Target, the carboxypeptidase regulatory-like domain-containing protein from Blastopirellula: MLRMTMWSAIALAAIAAIGCGGRTEKIVPVSGTVFVDGEPMKAGVDGFITLAPPSGRPAIGKIDGSTGRFTLTTYEEGDGAVVGTHEVSVTVNAIGRGGNPASLIPEKYQDLSTSGLTAKVDGPTDSLKIELEGPLKTNVKSYDPRALGDDPGF

Starting binder: QKRLSRFLRRAARRMEKKKRELLAKNPENFHRDFFKFFQNLRREILREFRDPRDYGNFADGLFEIFRKFYLKMPP

Modelled complex:
Amino acid sequence: MLRMTMWSAIALAAIAAIGCGGRTEKIVPVSGTVFVDGEPMKAGVDGFITLAPPSGRPAIGKIDGSTGRFTLTTYEEGDGAVVGTHEVSVTVNAIGRGGNPASLIPEKYQDLSTSGLTAKVDGPTDSLKIELEGPLKTNVKSYDPRALGDDPGF
Amino acid sequence: QKRLSRFLRRAARRMEKKKRELLAKNPENFHRDFFKFFQNLRREILREFRDPRDYGNFADGLFEIFRKFYLKMPP
């Protein structure tokens, strides 16, 4: 149940055509899932996704580390992405061995110019699929900072 | 928390400075260069917060600051 206390301003923003009446981008709600080797990217930590159209404003989202799901924002929280074909980048990092941050997926996906990922947005969707090739590093995400039952045994 | 708020304000200042630099130097690649900078900034900040309980709050806070900053940027 996603309540709007965090997004309470969103309910008002049907159309703030910011700026010019002559430039109208078609923005549609978009959410979906990131997959690695065919499985939802359950990285154990949150990630970050960007969809960038050839022209216009990129959409961004947080990837839920427990489900691999994301919801895109371009101008107002949750409003989605511009219709069209987007280049995609995906980042997910965790604290690795030795205490240094490490990418949990191949680093090429973190840069729009190297990722090779694209996504087509034709209309509203809650099932956009972003498919990566692995590996997804699992031994650097063996702990969940928010797991219930804080057992201090270690 | 006071420590978390200080880190997030510092991150916001660094993002604003980098935005100005990138727009002045290479505006046609701004989005790509800025996202690369943000990825590096995120890694630096995560290095300072290694307590598992702090990690989630810090990641959420940093993403929220980035989103607010992003929503103010020109297309």

All structures and binding effects here are predictions from modelled interfaces, not measurements.

## Mutant 1

The starting binder, the current lead for now, cannot be placed reliably on the target, so its contacts are unknown. Would H31→L + R47→Y in its second helix, plus Y70→I in its third, make it bind better or worse?

Result: Worse, by prediction. The placement remains uncertain, leaving no contacts to explain why.

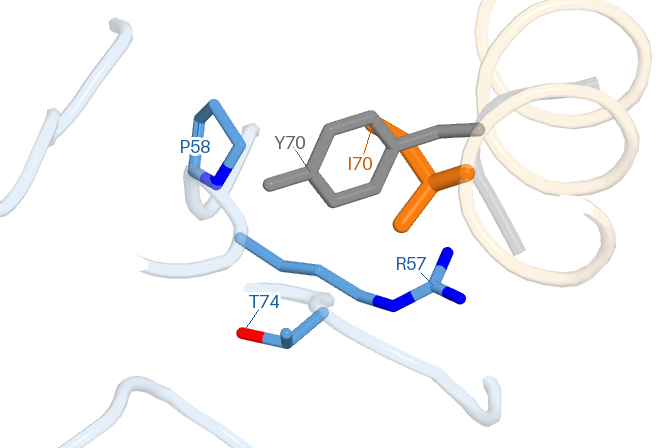
Y70→I near target R57, P58 and T74, with the old binder overlaid on the new pose (old side chain gray, new orange, target blue). Only one of the repeated predictions is pictured each time, with dashes for its possible hydrogen bonds; the text counts only contacts that most of the models share.

## Mutant 2

Is the interaction likely to be reinforced by R32→H + Y70→L + P75→V, in the binder's second helix, third helix and tail?

Result: No, likely undermined. Again there is no dependable pose to interpret.

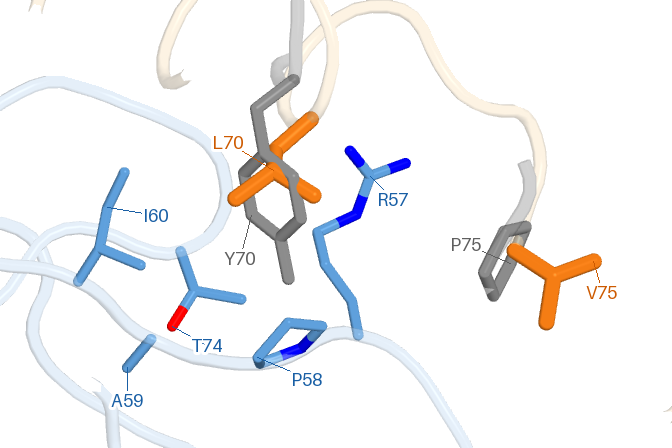
Y70→L + P75→V near target R57, P58, I60 and T74.

## Mutant 3

Does R50→I + D60→W + Y70→N, which removes charges from a binder loop and the third helix, enhance affinity?

Result: No, predicted affinity is diminished. How this mutant sits is also unresolved.

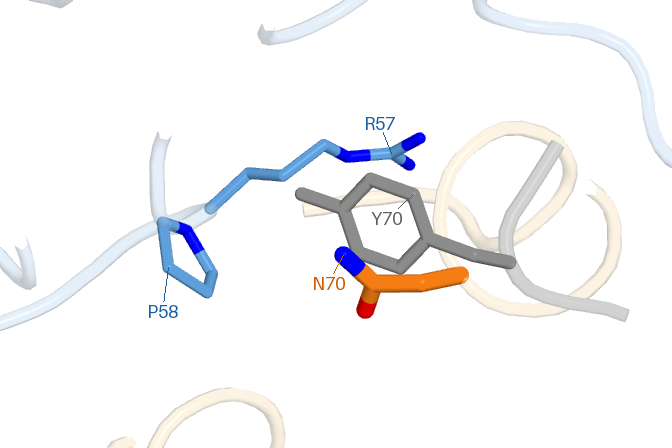
Y70→N near target R57 and P58, with the old binder overlaid on the new pose.

## Mutant 4

Could Q39→P + F66→Y, in the binder's second and third helices, give the target a stronger partner?

Result: No, a weaker one is predicted, still without a reliable pose. Proline tends to disrupt helices, but its effect is not isolated here.

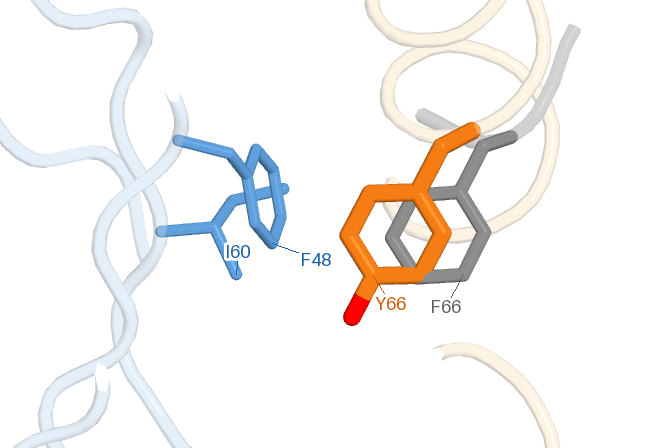
F66→Y near target F48 and I60.

## Mutant 5

Would F58→L, a smaller hydrophobic residue in the binder's third helix, bind better or worse than the current lead?

Result: Better, by prediction, and it becomes the current lead. The binder now has a credible pose, yet L58 makes no lasting contact with the target. The benefit may be indirect, perhaps through how the binder's helices fit together.

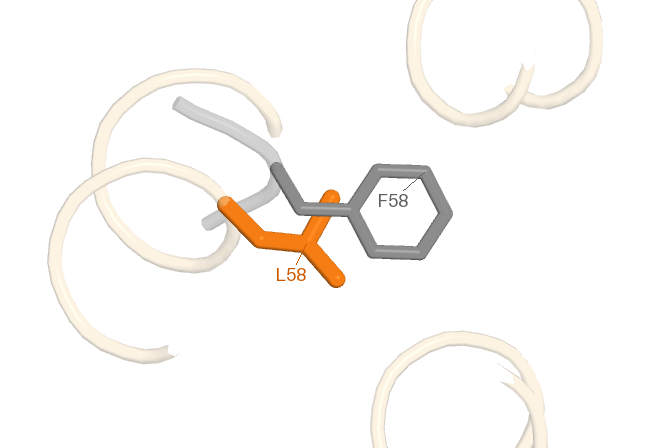
F58→L, with no target residue close enough to draw.

## Mutant 6

In the binder's third helix, E64 grazes target K62, F66 rests on target I60, and L71 lies against target T73 and Y75. Is E64→K + F66→R + L71→K likely to reinforce the interaction?

Result: No, likely to undermine it. The pose becomes uncertain again, plausibly because charged groups are poor substitutes for hydrophobic packing.

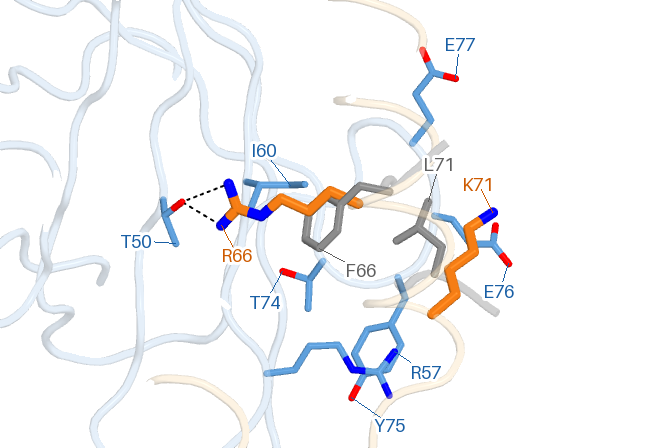
L71→K + F66→R near target R57, I60, Y75 and E76.

## Mutant 7

Binder H31 leans on and hydrogen-bonds to target R57, while binder Q39 hydrogen-bonds to the backbone of target Q110. Does H31→E + Q39→L enhance affinity?

Result: No, predicted affinity falls, and no clear pose remains. Leucine cannot make glutamine's side-chain hydrogen bond, though either change could be responsible.

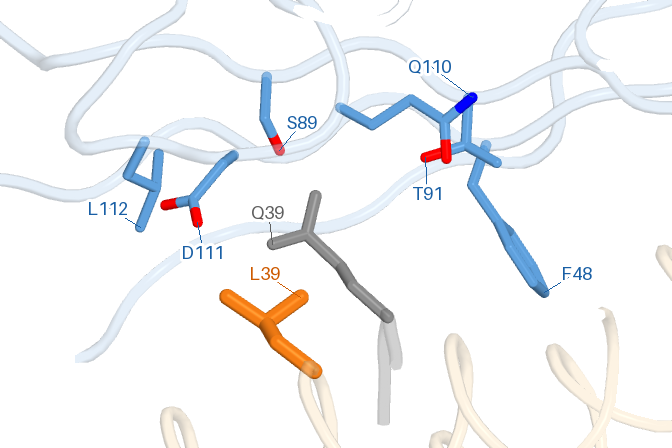
Q39→L near target F48, S89 and Q110.

## Mutant 8

Binder F35, in the second helix, sits on target strand residues F48 and T50. Binder F7 (first helix) and F49 (a loop) have no persistent target contacts. Could F7→L + F35→V + F49→S make a stronger partner?

Result: Yes, a far stronger one is predicted, and all three changes join the current lead. V35 keeps the old contacts and adds target P58, while L7 and S49 stay off the target. Binder R32 and K36 gain salt bridges to target E87 and D111. Binder Q39 trades its hydrogen bond for contact with target F48, and binder Y70 stops resting on target P58. Valine may let the helix settle more snugly, but no change can be credited alone.

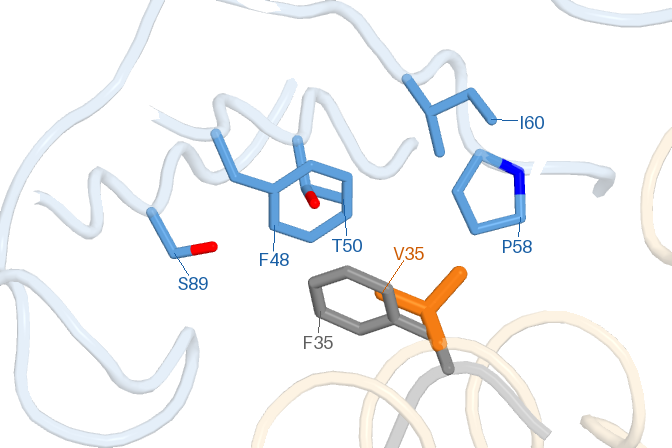
F35→V near target F48, T50 and P58.

## Mutant 9

Binder F38 contacts target F48. Binder Y55, in the third helix, covers target N93, A94 and I95 and hydrogen-bonds to the N93 backbone. Would F38→M + Y55→L bind better or worse?

Result: Far worse, by prediction. M38 loses hold of the target, L55 retains only A94 and I95, and binder V35 leaves target F48. Both rings may provide fit that the replacements lack.

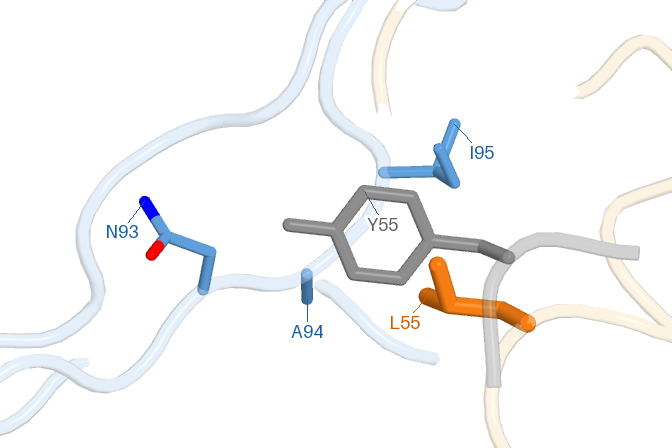
Y55→L near target N93, A94 and I95.

## Mutant 10

Is F38→Y, which adds a hydroxyl to this binder ring beside target F48, likely to reinforce the interaction?

Result: No, it is likely left about as is, and the current lead keeps F38. Y38 still meets target F48, suggesting that either ring serves. Binder R42 and R43 lose hydrogen bonds to target N93 and Q110, while binder Y55 gains one to the backbone of target A94.

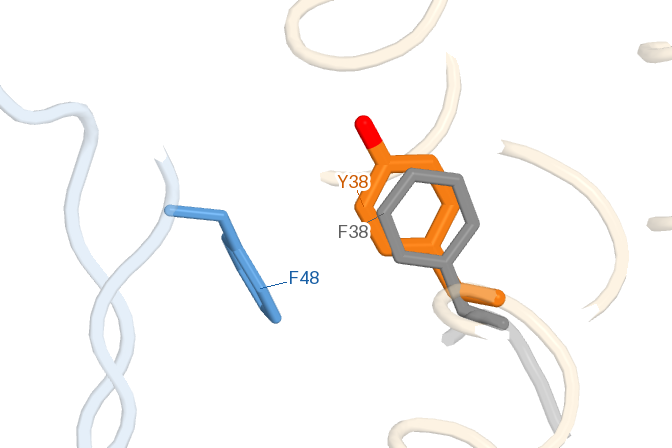
F38→Y beside target F48.

## Mutant 11

Binder Y55 lies along target N93 to I95, binder F63 against target F48, G61 and K62, and binder L71 against target T73, Y75 and E76. Does Y55→F + F63→L + L71→R enhance affinity?

Result: No, predicted affinity drops sharply. F55, lacking the hydroxyl, keeps only target I95. L63 shifts to target F48 and I60, and R71 keeps only target Y75. Binder V35 and F38 also leave target F48, so the damage probably spreads across the interface.

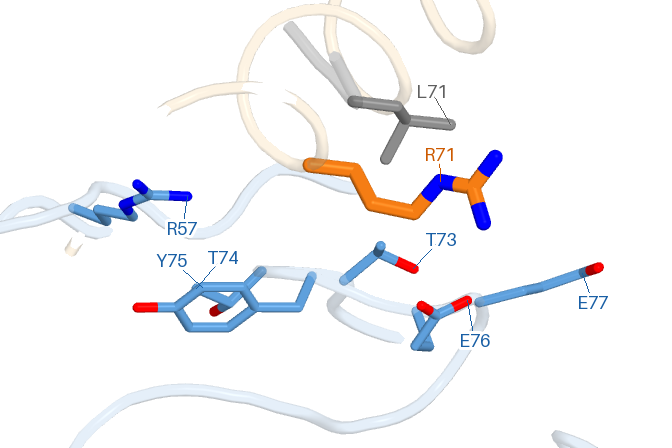
L71→R near target T73, Y75 and E76.

## Mutant 12

Binder F38 touches target F48. Binder Y70 rests on target R57 and I60, with backbone-mediated hydrogen bonds to target R57 and P58. Could F38→M + Y70→N make a stronger partner?

Result: No, a much weaker one is predicted. N70 keeps tyrosine's contacts, but M38 again disengages, and binder V35 and Q39 lose target F48. This casts suspicion on methionine without clearing asparagine.

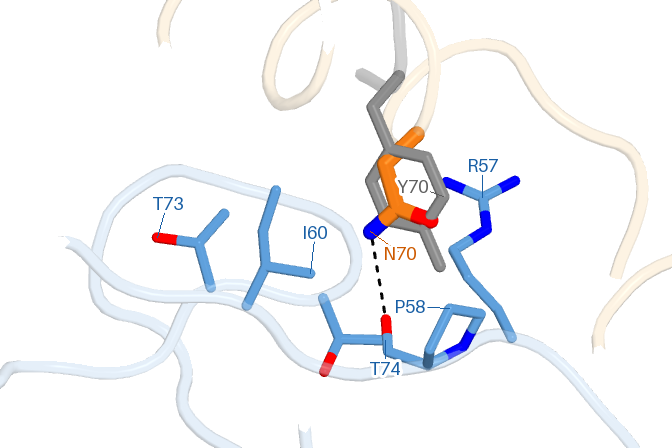
Y70→N near target R57, P58 and I60.

## Mutant 13

Binder F66 spans target strand residues F48 and I60. Would F66→V bind better or worse?

Result: Far worse, by prediction. V66 only brushes I60, and binder V35 also loses target F48. Valine appears too short to cover this hydrophobic patch.

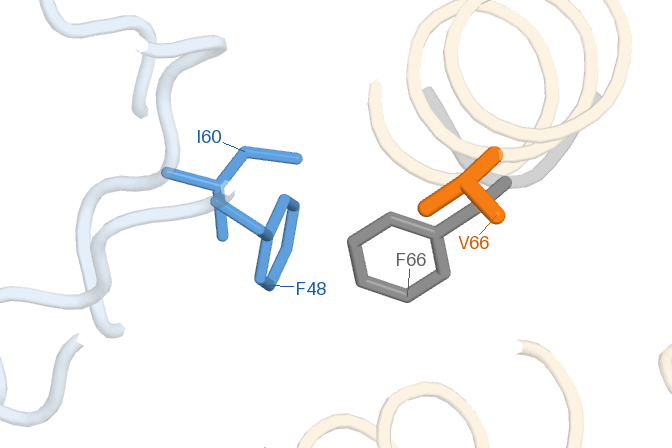
F66→V near target F48 and I60.

## Mutant 14

Binder L46, in the second helix, only skims target I95 and P101. Is L46→V likely to reinforce the interaction?

Result: No, it is likely much the same, so L46 stays. V46 sits more firmly on both residues and binder E64 gains a salt bridge to target K62, but binder R42 loses its hydrogen bond to target N93. These shifts may cancel out.

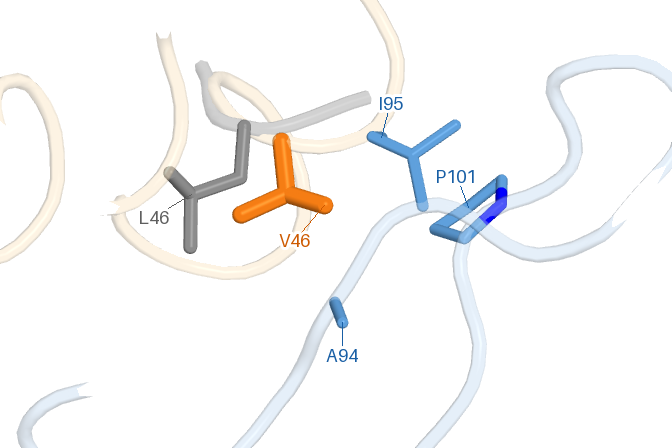
L46→V near target A94, I95 and P101.

## Mutant 15

Binder F63 and F66 both contact target F48, and binder R67 forms a salt bridge with target E77. Does F63→L + F66→Y + R67→L enhance affinity?

Result: No, predicted affinity is greatly diminished, and the pose moves. L63 keeps only target K62, Y66 keeps only target I60, and L67 turns to target I60 and T73. Losing both the F48 packing and the charge pair probably contributes.

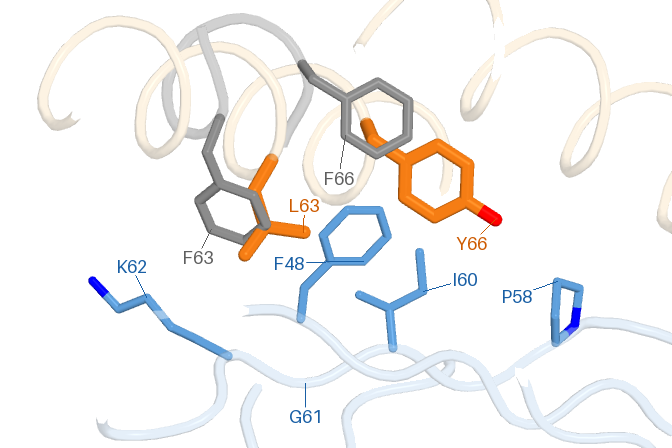
F63→L + F66→Y near target F48, I60 and K62.

## Mutant 16

Binder Y55 hydrogen-bonds to the backbone of target N93, and binder L71 nestles against target T73, Y75 and E76. Could Y55→W + L71→A make a stronger partner?

Result: No, a far weaker one is expected. W55 touches target N93 and I95 without that bond, and A71 merely grazes target R57 and Y75. Tyrosine's hydroxyl, leucine's bulk or both may be missed.

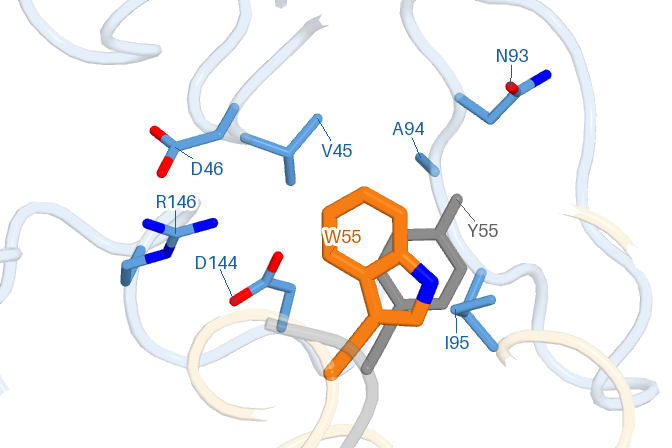
Y55→W near target N93, A94 and I95.

## Mutant 17

Binder E64 lightly touches target K62, and binder F66 covers target F48 and I60. Would E64→R + F66→L bind better or worse?

Result: Far worse, by prediction. R64 has no stable contact, although L66 still reaches both partners, and binder L71 loses target T73. The contacts do not fully explain so large a drop. Leucine may fit less well than a ring, or arginine may be unwelcome near target K62.

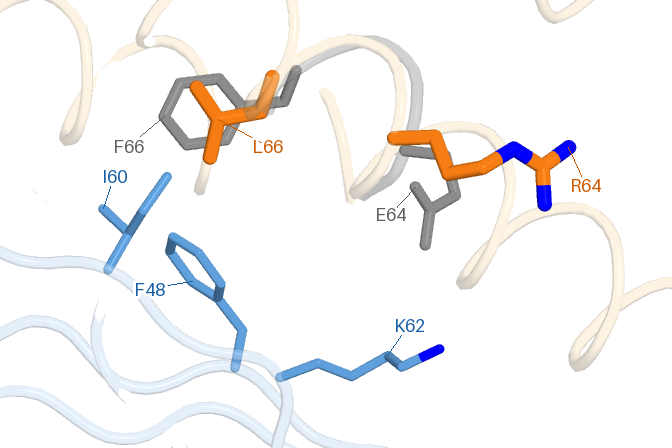
F66→L + E64→R near target F48, I60 and K62.

## Mutant 18

Binder F63 lies against target F48, G61 and K62, and the backbone of M73, in the binder's tail, hydrogen-bonds to target R57. Is F63→Y + M73→Q likely to reinforce the interaction?

Result: No, likely to weaken it. Y63 preserves the ring's contacts, but Q73 lets go of the target and binder L71 loses target E76. A loosened tail is one possible cause.

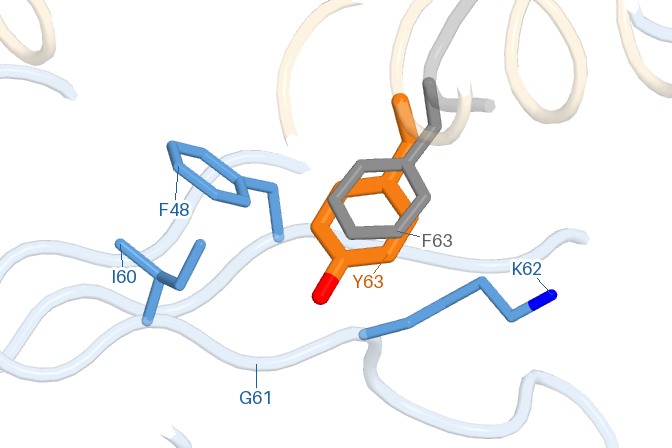
F63→Y near target F48, G61 and K62.

## Mutant 19

Binder A59, in the third helix, has no regular target contact, while binder F63 meets target F48, G61 and K62. Does A59→L + F63→Y enhance affinity?

Result: Yes, predicted affinity is enhanced, and both changes are kept. L59 just reaches target V45 and D46, and Y63 holds the same partners as before. Binder R42 and L46 settle onto target F48 and N93 respectively, although binder R42 and R43 lose hydrogen bonds to target N93 and Q110. Leucine may fill space at the interface edge, but neither change was tested alone.

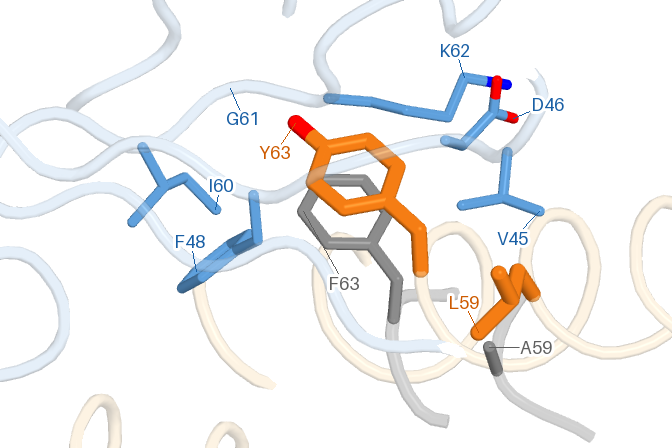
F63→Y + A59→L near target V45, D46, F48 and K62.

## What the predictions favor

Mutant 19 is the best design overall, with a confidently modelled interface and far better predicted binding than the start. It carries F7→L + F35→V + F49→S + F58→L + A59→L + F63→Y.

Final binder: QKRLSRLLRRAARRMEKKKRELLAKNPENFHRDFVKFFQNLRREILRESRDPRDYGNLLDGLYEIFRKFYLKMPP

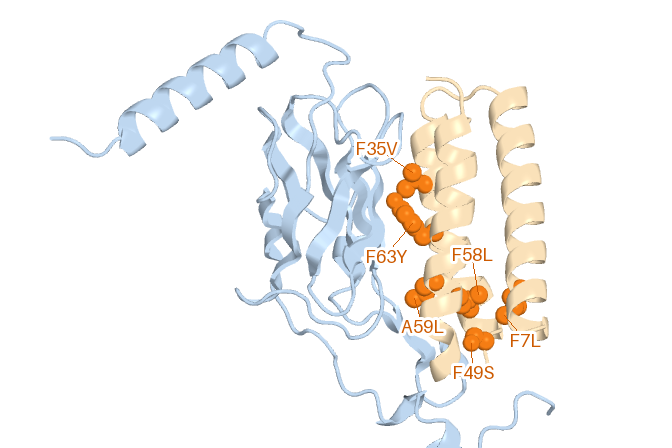
The final complex, with the target pale blue, the binder pale orange and the changed side chains as orange spheres.

The predictions favor covering the target's hydrophobic strand surface around F48 and I60. On the binder, that means a compact valine at 35, phenylalanine or tyrosine at 38 and 63, and phenylalanine at 66. Binder Y70 and L71 extend the contact to target R57 and T73 to E76, while leucine or valine at 46 suits target I95.

Polar contacts surround this core. Binder R32, K36 and R67 pair with target E87, D111 and E77, binder Q39 hydrogen-bonds to target S89 and Q110, and the binder's tail backbone holds target R57. Most of these were not tested individually. Positions off the interface also count, as binder L58 shows.

The clearest thing to avoid is shrinking binder F66 to valine. Evidence from combined changes also argues against methionine at 38, leucine at 63, and a charged or tiny residue at 71. It argues against replacing binder Y55 too, although that residue is not among the final model's contacts.